# Fitting a minibinder to a Streptomyces CATRA-associated protein

A leucine lay at the heart of this binding site, forming a greasy patch with a valine and a methionine amid mostly charged neighbors. The target was a CATRA-Associated Small Protein domain-containing protein from Streptomyces, possibly just one domain of it, and the binder had 63 residues. All structures and outcomes here were computed, and none was tested experimentally.

Target sequence: MNDDRWARAAEDALTVLELLPDMEATPQEWARVEQLLATAVETAADRRDAEALTAAIREVKDLTGAYHGPARLPEQPPQPPGPPVLDRIPKLVQKIGRLLPGSDA

Starting binder: MSEFEELLELLDEYLKKGISPKDQKYIAKRLMKLTDEIKDPKLVRELIRRYKKAKKKYKKKQQ

Predicted starting complex, target first:
């Protein structure tokens, strides 16, 4: 496994996870984010699969980012994440942070 | 001026003054977008450290 690629993916994931509490999205987008965190992100972290982690985090960014894409979205008020997302974030931050090279340094 | 340089300058100012919740939403969206533009996540992570510190400064000064 290439530790440099994993480290880059993991650092990007930690950045996104730390920003999520301050992002706004529709309730439907937060539901998808929860699914991604619970499945794709956690599985990629467990397998140390840098490409899978990068892809999962990219989808999270697309759902919550400043762009929301040029796609036509329903007029739904954006809101902060709810407890299902907020509860997962610190657990994933801890899990992924422990997998970074030099976590004791 | 690039987006990275603009955000760095803004965050340096926020480190002195704190960053209000309204500005937090604005800056978080820009930081999230920057993660797509910058290939070195360590650079963005450094901005995140400043952002979190600016948030903490605001809480100490809350009115």

The binder began with its second and third helices against the target. Its Leu31, Met32, Ile48 and Tyr51 gathered around the target's Leu19, with salt bridges farther out.

## 1. Leu31Tyr and Glu37Gln

With Leu31Tyr and Glu37Gln, predicted binding fell sharply. Tyr31, in the binder's second helix, still rested on target Leu19, but the binder's Tyr51 lost its contact there. Position 37 had no lasting contact either way. The bulky ring may have disturbed the packing, though it was not tested alone.

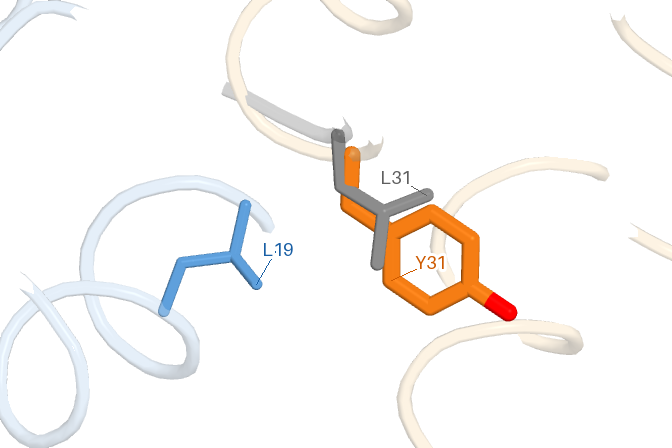
Leu31Tyr beside target Leu19, with the old side chain in gray, the new one in orange and target residues in blue. Each close-up shows one of several predicted models, with close polar atoms joined by dashes; the text follows the consensus of the predictions, so the two can differ.

## 2. Leu31Tyr and Ile48Asn

Against the best design so far, the Leu31Tyr and Ile48Asn variant was predicted to bind far more weakly. Tyr31 now touched target Thr15 as well as Leu19. In the binder's third helix, Ile48 had covered both; Asn48 hydrogen-bonded to Thr15 but left Leu19. A polar amide may suit this greasy spot poorly, but Tyr31 was an equally plausible cause.

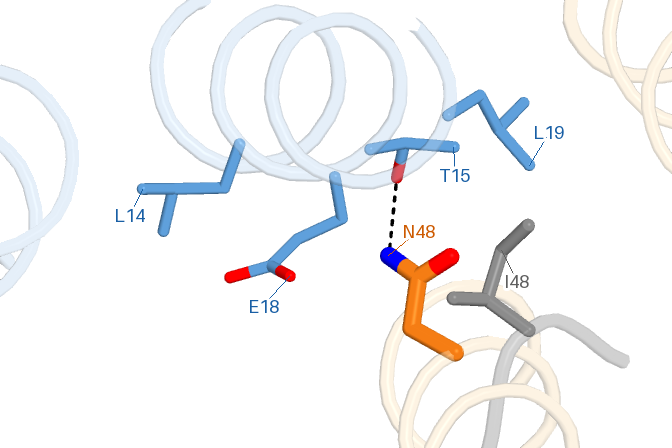
Ile48Asn with target Leu14, Thr15, Glu18 and Leu19.

## 3. Lys33Phe and Lys42Asn

Carrying Lys33Phe and Lys42Asn, the binder was expected to attach much less firmly. Its Lys33 had only grazed target Ala66 and Tyr67, and its Lys42 target Glu11; neither replacement kept a stable contact. Such faint contacts hardly explained the drop, although removing positive charge near an acidic surface may have mattered.

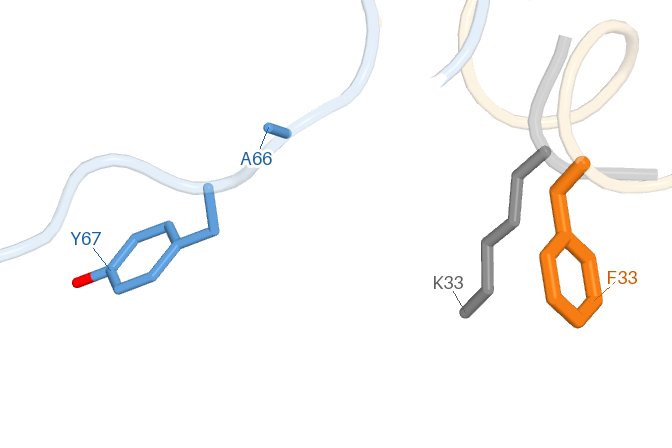
Lys33Phe near target Ala66 and Tyr67.

## 4. Lys52Ala and Lys55Asp

Predicted binding dropped steeply with Lys52Ala and Lys55Asp. These third-helix lysines had formed salt bridges with target Glu18 and Asp22, respectively, and without them the binder could not be placed reliably. Alanine removed a positive charge and aspartate reversed another, probably setting acid against acid.

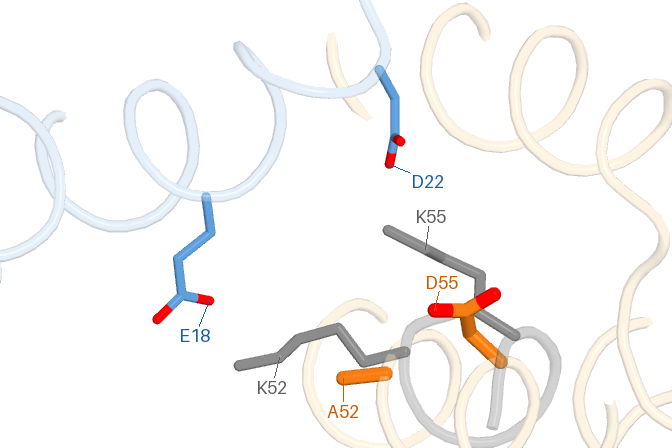
Lys52Ala and Lys55Asp with target Glu18 and Asp22.

## 5. Asp36Asn and Pro41Asp

The Asp36Asn and Pro41Asp variant bound more weakly in the prediction than the best design so far. The binder's salt bridge from position 36 to target Lys61 became a hydrogen bond. Early in the third helix, Pro41 had nestled against target Arg8 and Glu11, whereas Asp41 brought a negative charge close to Glu11. Either substitution could have worsened the charge match.

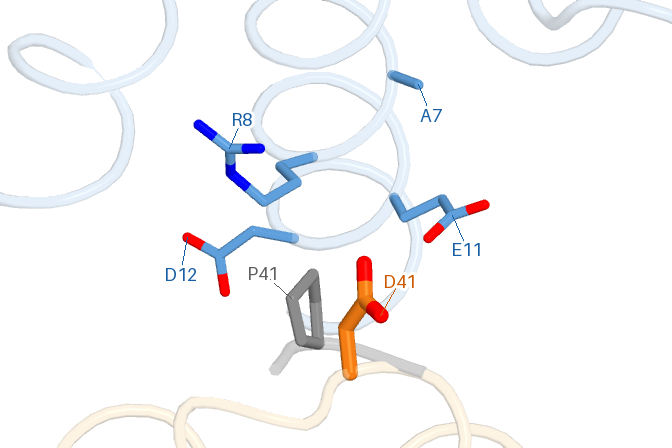
Pro41Asp with target Ala7, Arg8, Glu11 and Asp12.

## 6. Lys25Phe and Lys33Arg

With Lys25Phe and Lys33Arg, the binder was predicted to hold less firmly. Phe25, in the second helix, lay against target Met23 and Glu24 but gave up the lysine's salt bridge to Glu24. Arg33 gained a hydrogen bond to the backbone of target Ala66. The charged loop around Glu24 may be a poor home for a large nonpolar ring.

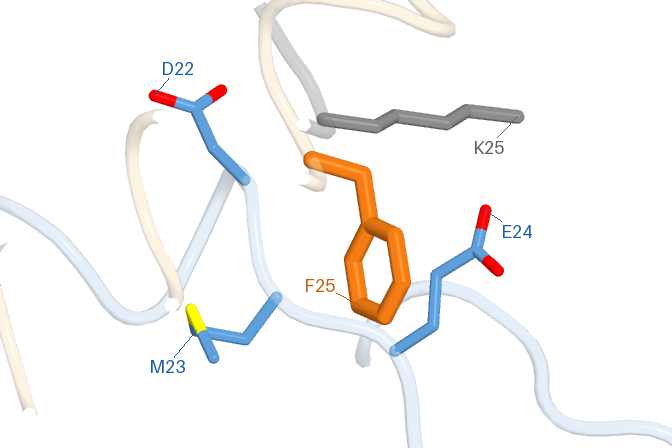
Lys25Phe beside target Asp22, Met23 and Glu24.

## 7. Thr35Ser and Lys39Asp

Computed binding rose with Thr35Ser and Lys39Asp, and both were carried forward. Ser35 lost the threonine's hydrogen bond to target Lys61 and only skimmed that area. In the loop between the binder's contacting helices, Lys39 had brushed target Arg8, while Asp39 formed a backbone hydrogen bond with it. Putting an acid beside arginine plausibly helped, although the substitutions were not separated.

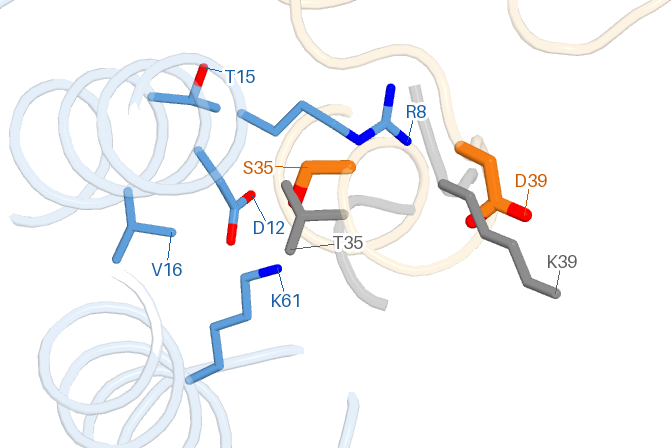
Thr35Ser and Lys39Asp with target Arg8, Asp12, Thr15, Val16 and Lys61.

## 8. Lys25Asn and Arg49Lys

Compared with the best design so far, the Lys25Asn and Arg49Lys variant was predicted to bind more tightly, and it took over. Asn25 stayed against target Glu24 but traded the salt bridge for a hydrogen bond to the backbone of target Asp22, a natural role for a short amide. Position 49 had no regular contact before or after. The binder's Asp39 also gained a salt bridge to target Arg8, so the benefit may have been indirect.

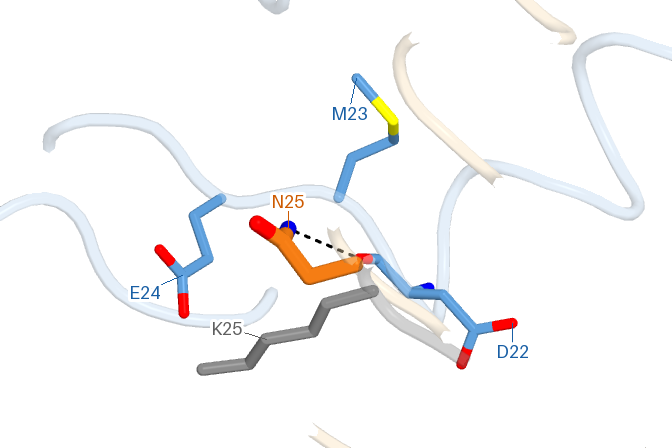
Lys25Asn beside target Asp22, Met23 and Glu24.

## 9. Leu31Ile and Tyr51His

Bearing Leu31Ile and Tyr51His, the binder was expected to grip less firmly. Ile31 kept the contact with target Leu19. The binder's Tyr51 had both covered Leu19 and hydrogen-bonded to target Asp22, but His51 merely leaned on Asp22. Histidine was perhaps too short and polar to do both jobs.

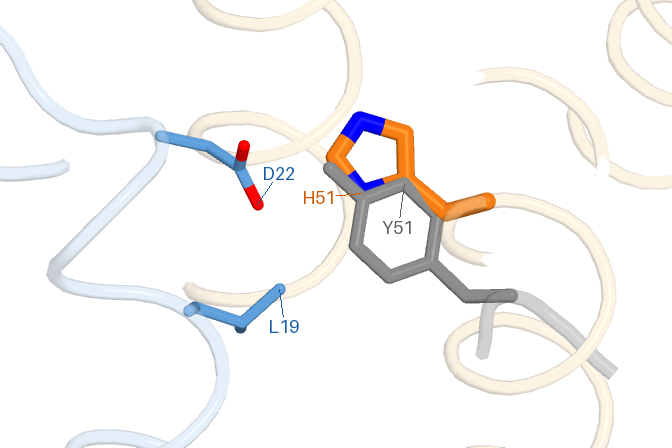
Tyr51His with target Leu19 and Asp22.

## 10. Ser2Thr and Asn25Lys

Predicted binding stayed about level with Ser2Thr and Asn25Lys, and neither was kept. Binder position 2 remained out of contact. Lys25 recovered its salt bridge to target Glu24 and gave up the hydrogen bond to target Asp22's backbone. The two interactions seemed roughly interchangeable, which argued against crediting Asn25 alone for the earlier gain.

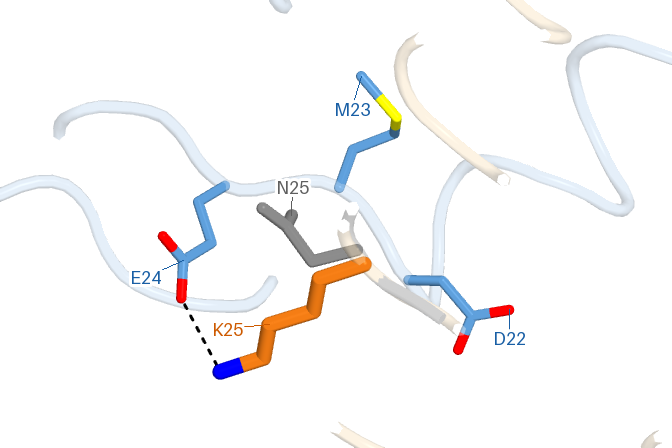
Asn25Lys beside target Asp22, Met23 and Glu24.

## 11. Met32Leu and Arg45Tyr

The Met32Leu and Arg45Tyr variant fell below the best design so far in predicted binding. From the second helix, Met32 had reached target Val16, Leu19, Met23 and Lys61; the shorter leucine missed Val16. From the third, Arg45 had lain along target Glu11 and Leu14, hydrogen-bonded to Thr15 and formed a salt bridge with Glu18. Tyr45 retained only Leu14, so both positions lost contacts.

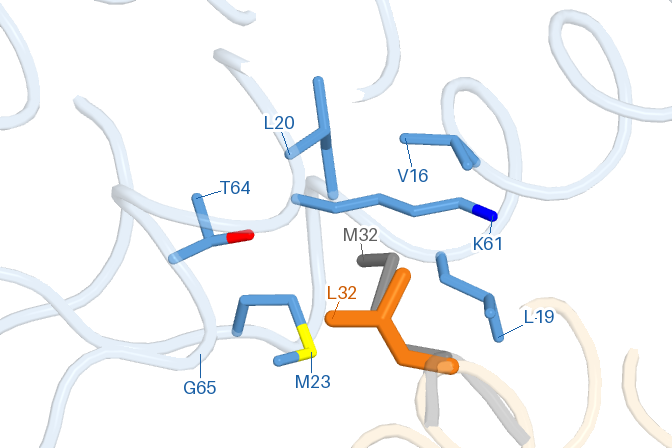
Met32Leu among target Val16, Leu19, Leu20, Met23, Lys61, Thr64 and Gly65.

## 12. Arg45Tyr and Tyr51His

Given Arg45Tyr and Tyr51His, the modelled binder attached less firmly. Tyr45 only grazed target Thr15 and Glu18, offering little in place of the arginine's polar bonds. His51 again lost target Leu19 and the hydrogen bond to Asp22. As in the other His51 variant, the binder's Asp39 and Pro41 also lost contacts with target Arg8, hinting at a wider shift.

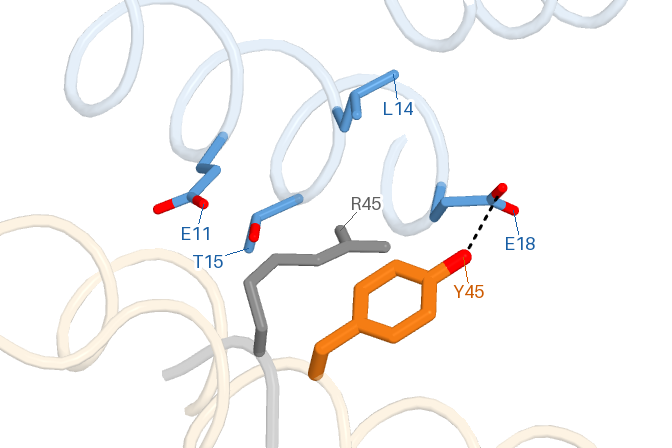
Arg45Tyr with target Glu11, Leu14, Thr15 and Glu18.

## 13. Asn25Phe and Asp36Glu

Binding was predicted to decline with Asn25Phe and Asp36Glu. Phe25 again lay on target Met23 and Glu24, without the asparagine's hydrogen bond. Glu36 touched target Lys61 but lost the salt bridge and came close to target Asp62. The longer side chain may have carried its charge past a partner and toward another acid.

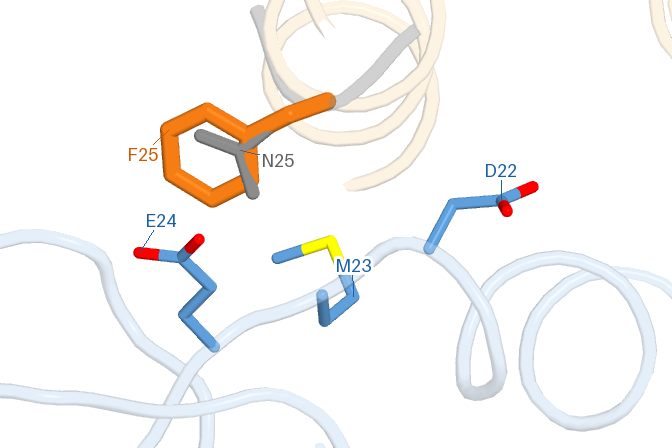
Asn25Phe beside target Asp22, Met23 and Glu24.

## 14. Asn25Asp and Val44Met

Next to the best design so far, the Asn25Asp and Val44Met variant was a far weaker binder by prediction. Asp25 made hydrogen bonds to the target's backbone at Asp22 and Glu24, but placed its charge near the Glu24 side chain. Binder position 44 only brushed target Thr15 in either form. Repulsion may have outweighed the hydrogen bonds, and the binder's distant Asp39 also lost its backbone bond to target Arg8.

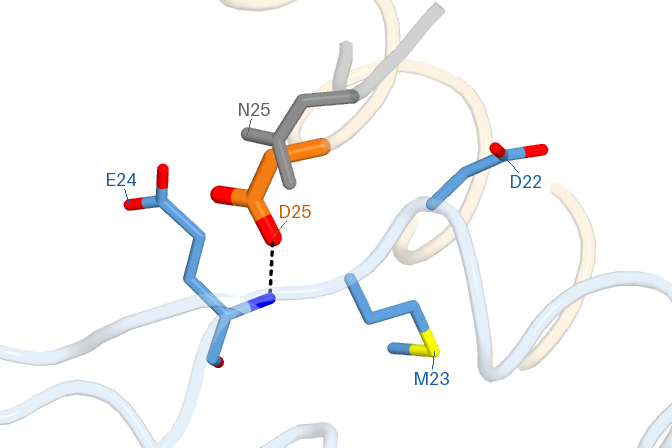
Asn25Asp beside target Asp22, Met23 and Glu24.

## 15. Asp40Ser and Pro41Phe

With Asp40Ser and Pro41Phe, the binder was expected to hold far less firmly. Ser40, in the binder's loop, lost a glancing contact with target Arg8. Phe41 spread beyond Arg8 onto target Glu11 and Asp12, while the binder's Asp39 lost its backbone hydrogen bond. Aspartate and proline often stabilize the start of a helix, so replacing them may have unsettled this corner.

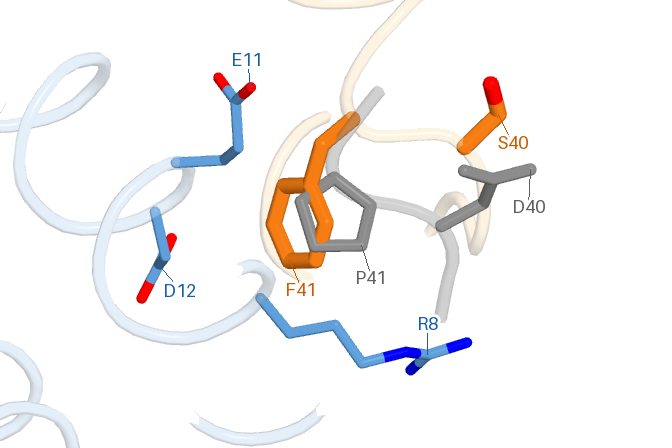
Pro41Phe and Asp40Ser with target Arg8, Glu11 and Asp12.

## 16. Met32Leu and Ile48Ala

Modelled binding went down with Met32Leu and Ile48Ala. This time Leu32 kept target Val16 but missed Leu19. Ala48 also left Leu19 and scarcely reached target Thr15, and the binder's Arg45 lost its hydrogen bond to that threonine. Shortening both side chains together probably left the central leucine poorly covered.

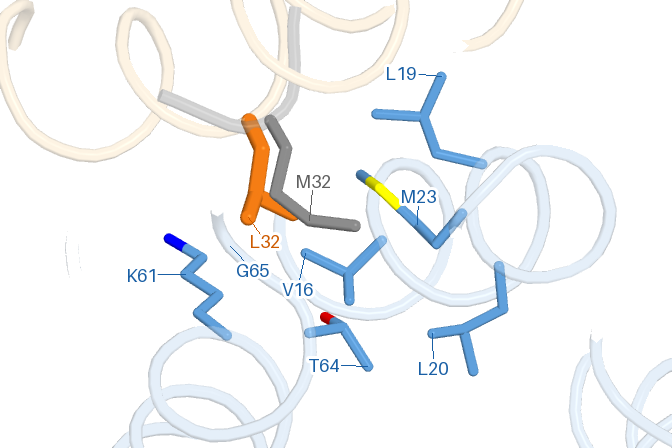
Met32Leu among target Val16, Leu19, Leu20, Met23, Lys61, Thr64 and Gly65.

## 17. Leu31Ile and Met32Leu

The Leu31Ile and Met32Leu variant trailed the best design so far by a wide margin in predicted binding. Ile31 still touched target Leu19, and Leu32 kept all the methionine's partners, so these contacts did not explain the result. Altered branching may have nudged the binder, since its Ala28, Lys42 and Arg45 slipped off target Asp22, Glu11 and Leu14, respectively.

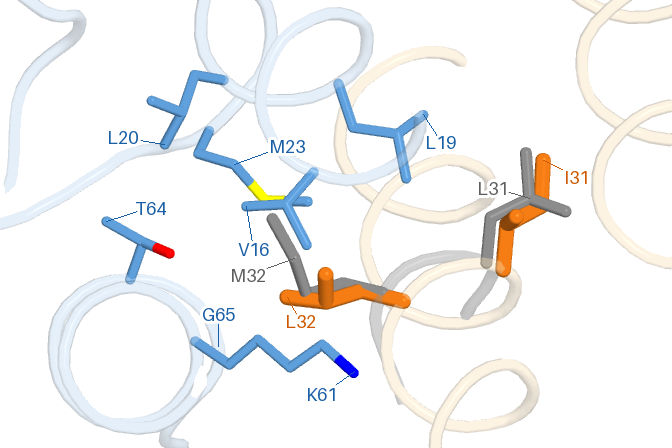
Met32Leu and Leu31Ile with target Val16, Leu19, Leu20, Met23, Lys61, Thr64 and Gly65.

## 18. Arg45Tyr and Ile48Ala

Carrying Arg45Tyr and Ile48Ala, the binder was predicted to attach more firmly, and both were kept. Tyr45 gave up the arginine's polar bonds but lay against target Glu11, Leu14 and, newly, Leu100. Ala48 kept target Thr15 and released Leu19, which the binder's Ala28 now touched. The binder's Ser35 gained hydrogen bonds to target Asp12 and Lys61, although its Lys52 lost the salt bridge to target Glu18.

Each substitution had fared poorly with other partners. Positions 45 and 48 sit about a helical turn apart, so the small alanine may have let the ring settle.

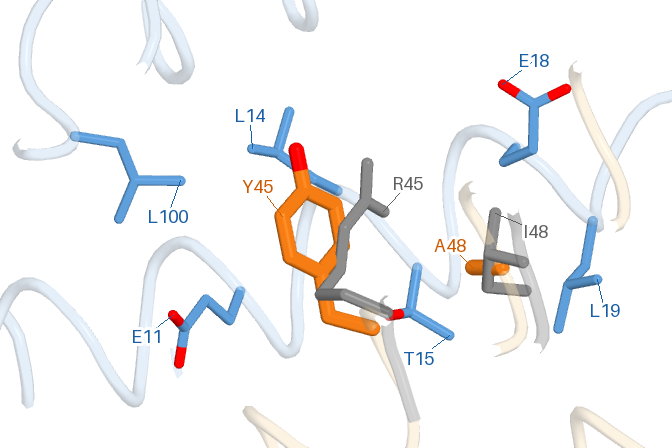
Arg45Tyr and Ile48Ala with target Glu11, Leu14, Thr15, Glu18, Leu19 and Leu100.

## What this target wants from a binder

The best design overall came from variant 18 and carried Lys25Asn, Thr35Ser, Lys39Asp, Arg45Tyr, Ile48Ala and Arg49Lys. It was predicted to bind far better than the start, with a confidently modelled interface.

Final binder: MSEFEELLELLDEYLKKGISPKDQNYIAKRLMKLSDEIDDPKLVYELAKRYKKAKKKYKKKQQ

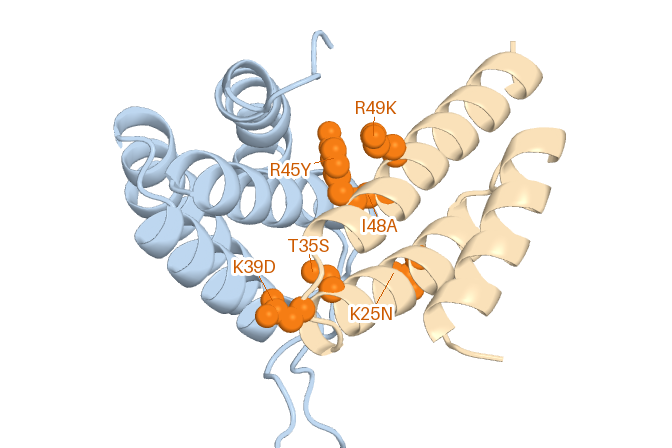
The final complex, with the target in pale blue, the binder in pale orange and side chains that differ from the start as orange spheres.

At the center, the predictions favored the binder's Leu31 and flexible Met32 over target Leu19, with Tyr51 spanning that leucine and target Asp22. Every variant that changed one of these fared worse, though always with a second substitution. Tyr45 against target Leu14 and Leu100 was favored only when paired with Ala48.

Around the rim, the predictions favored matching charges: binder Asp39 by target Arg8, and Lys52 and Lys55 by target Glu18 and Asp22. A small, polar Ser35 fitted between target Asp12 and Lys61, Pro41 suited the start of the third helix, and either asparagine or lysine served at binder position 25. The predictions argued against acids at binder positions 25, 41 and 55, all near target acids, and against aromatic rings at 25, 31 and 41, even where those rings touched more of the target.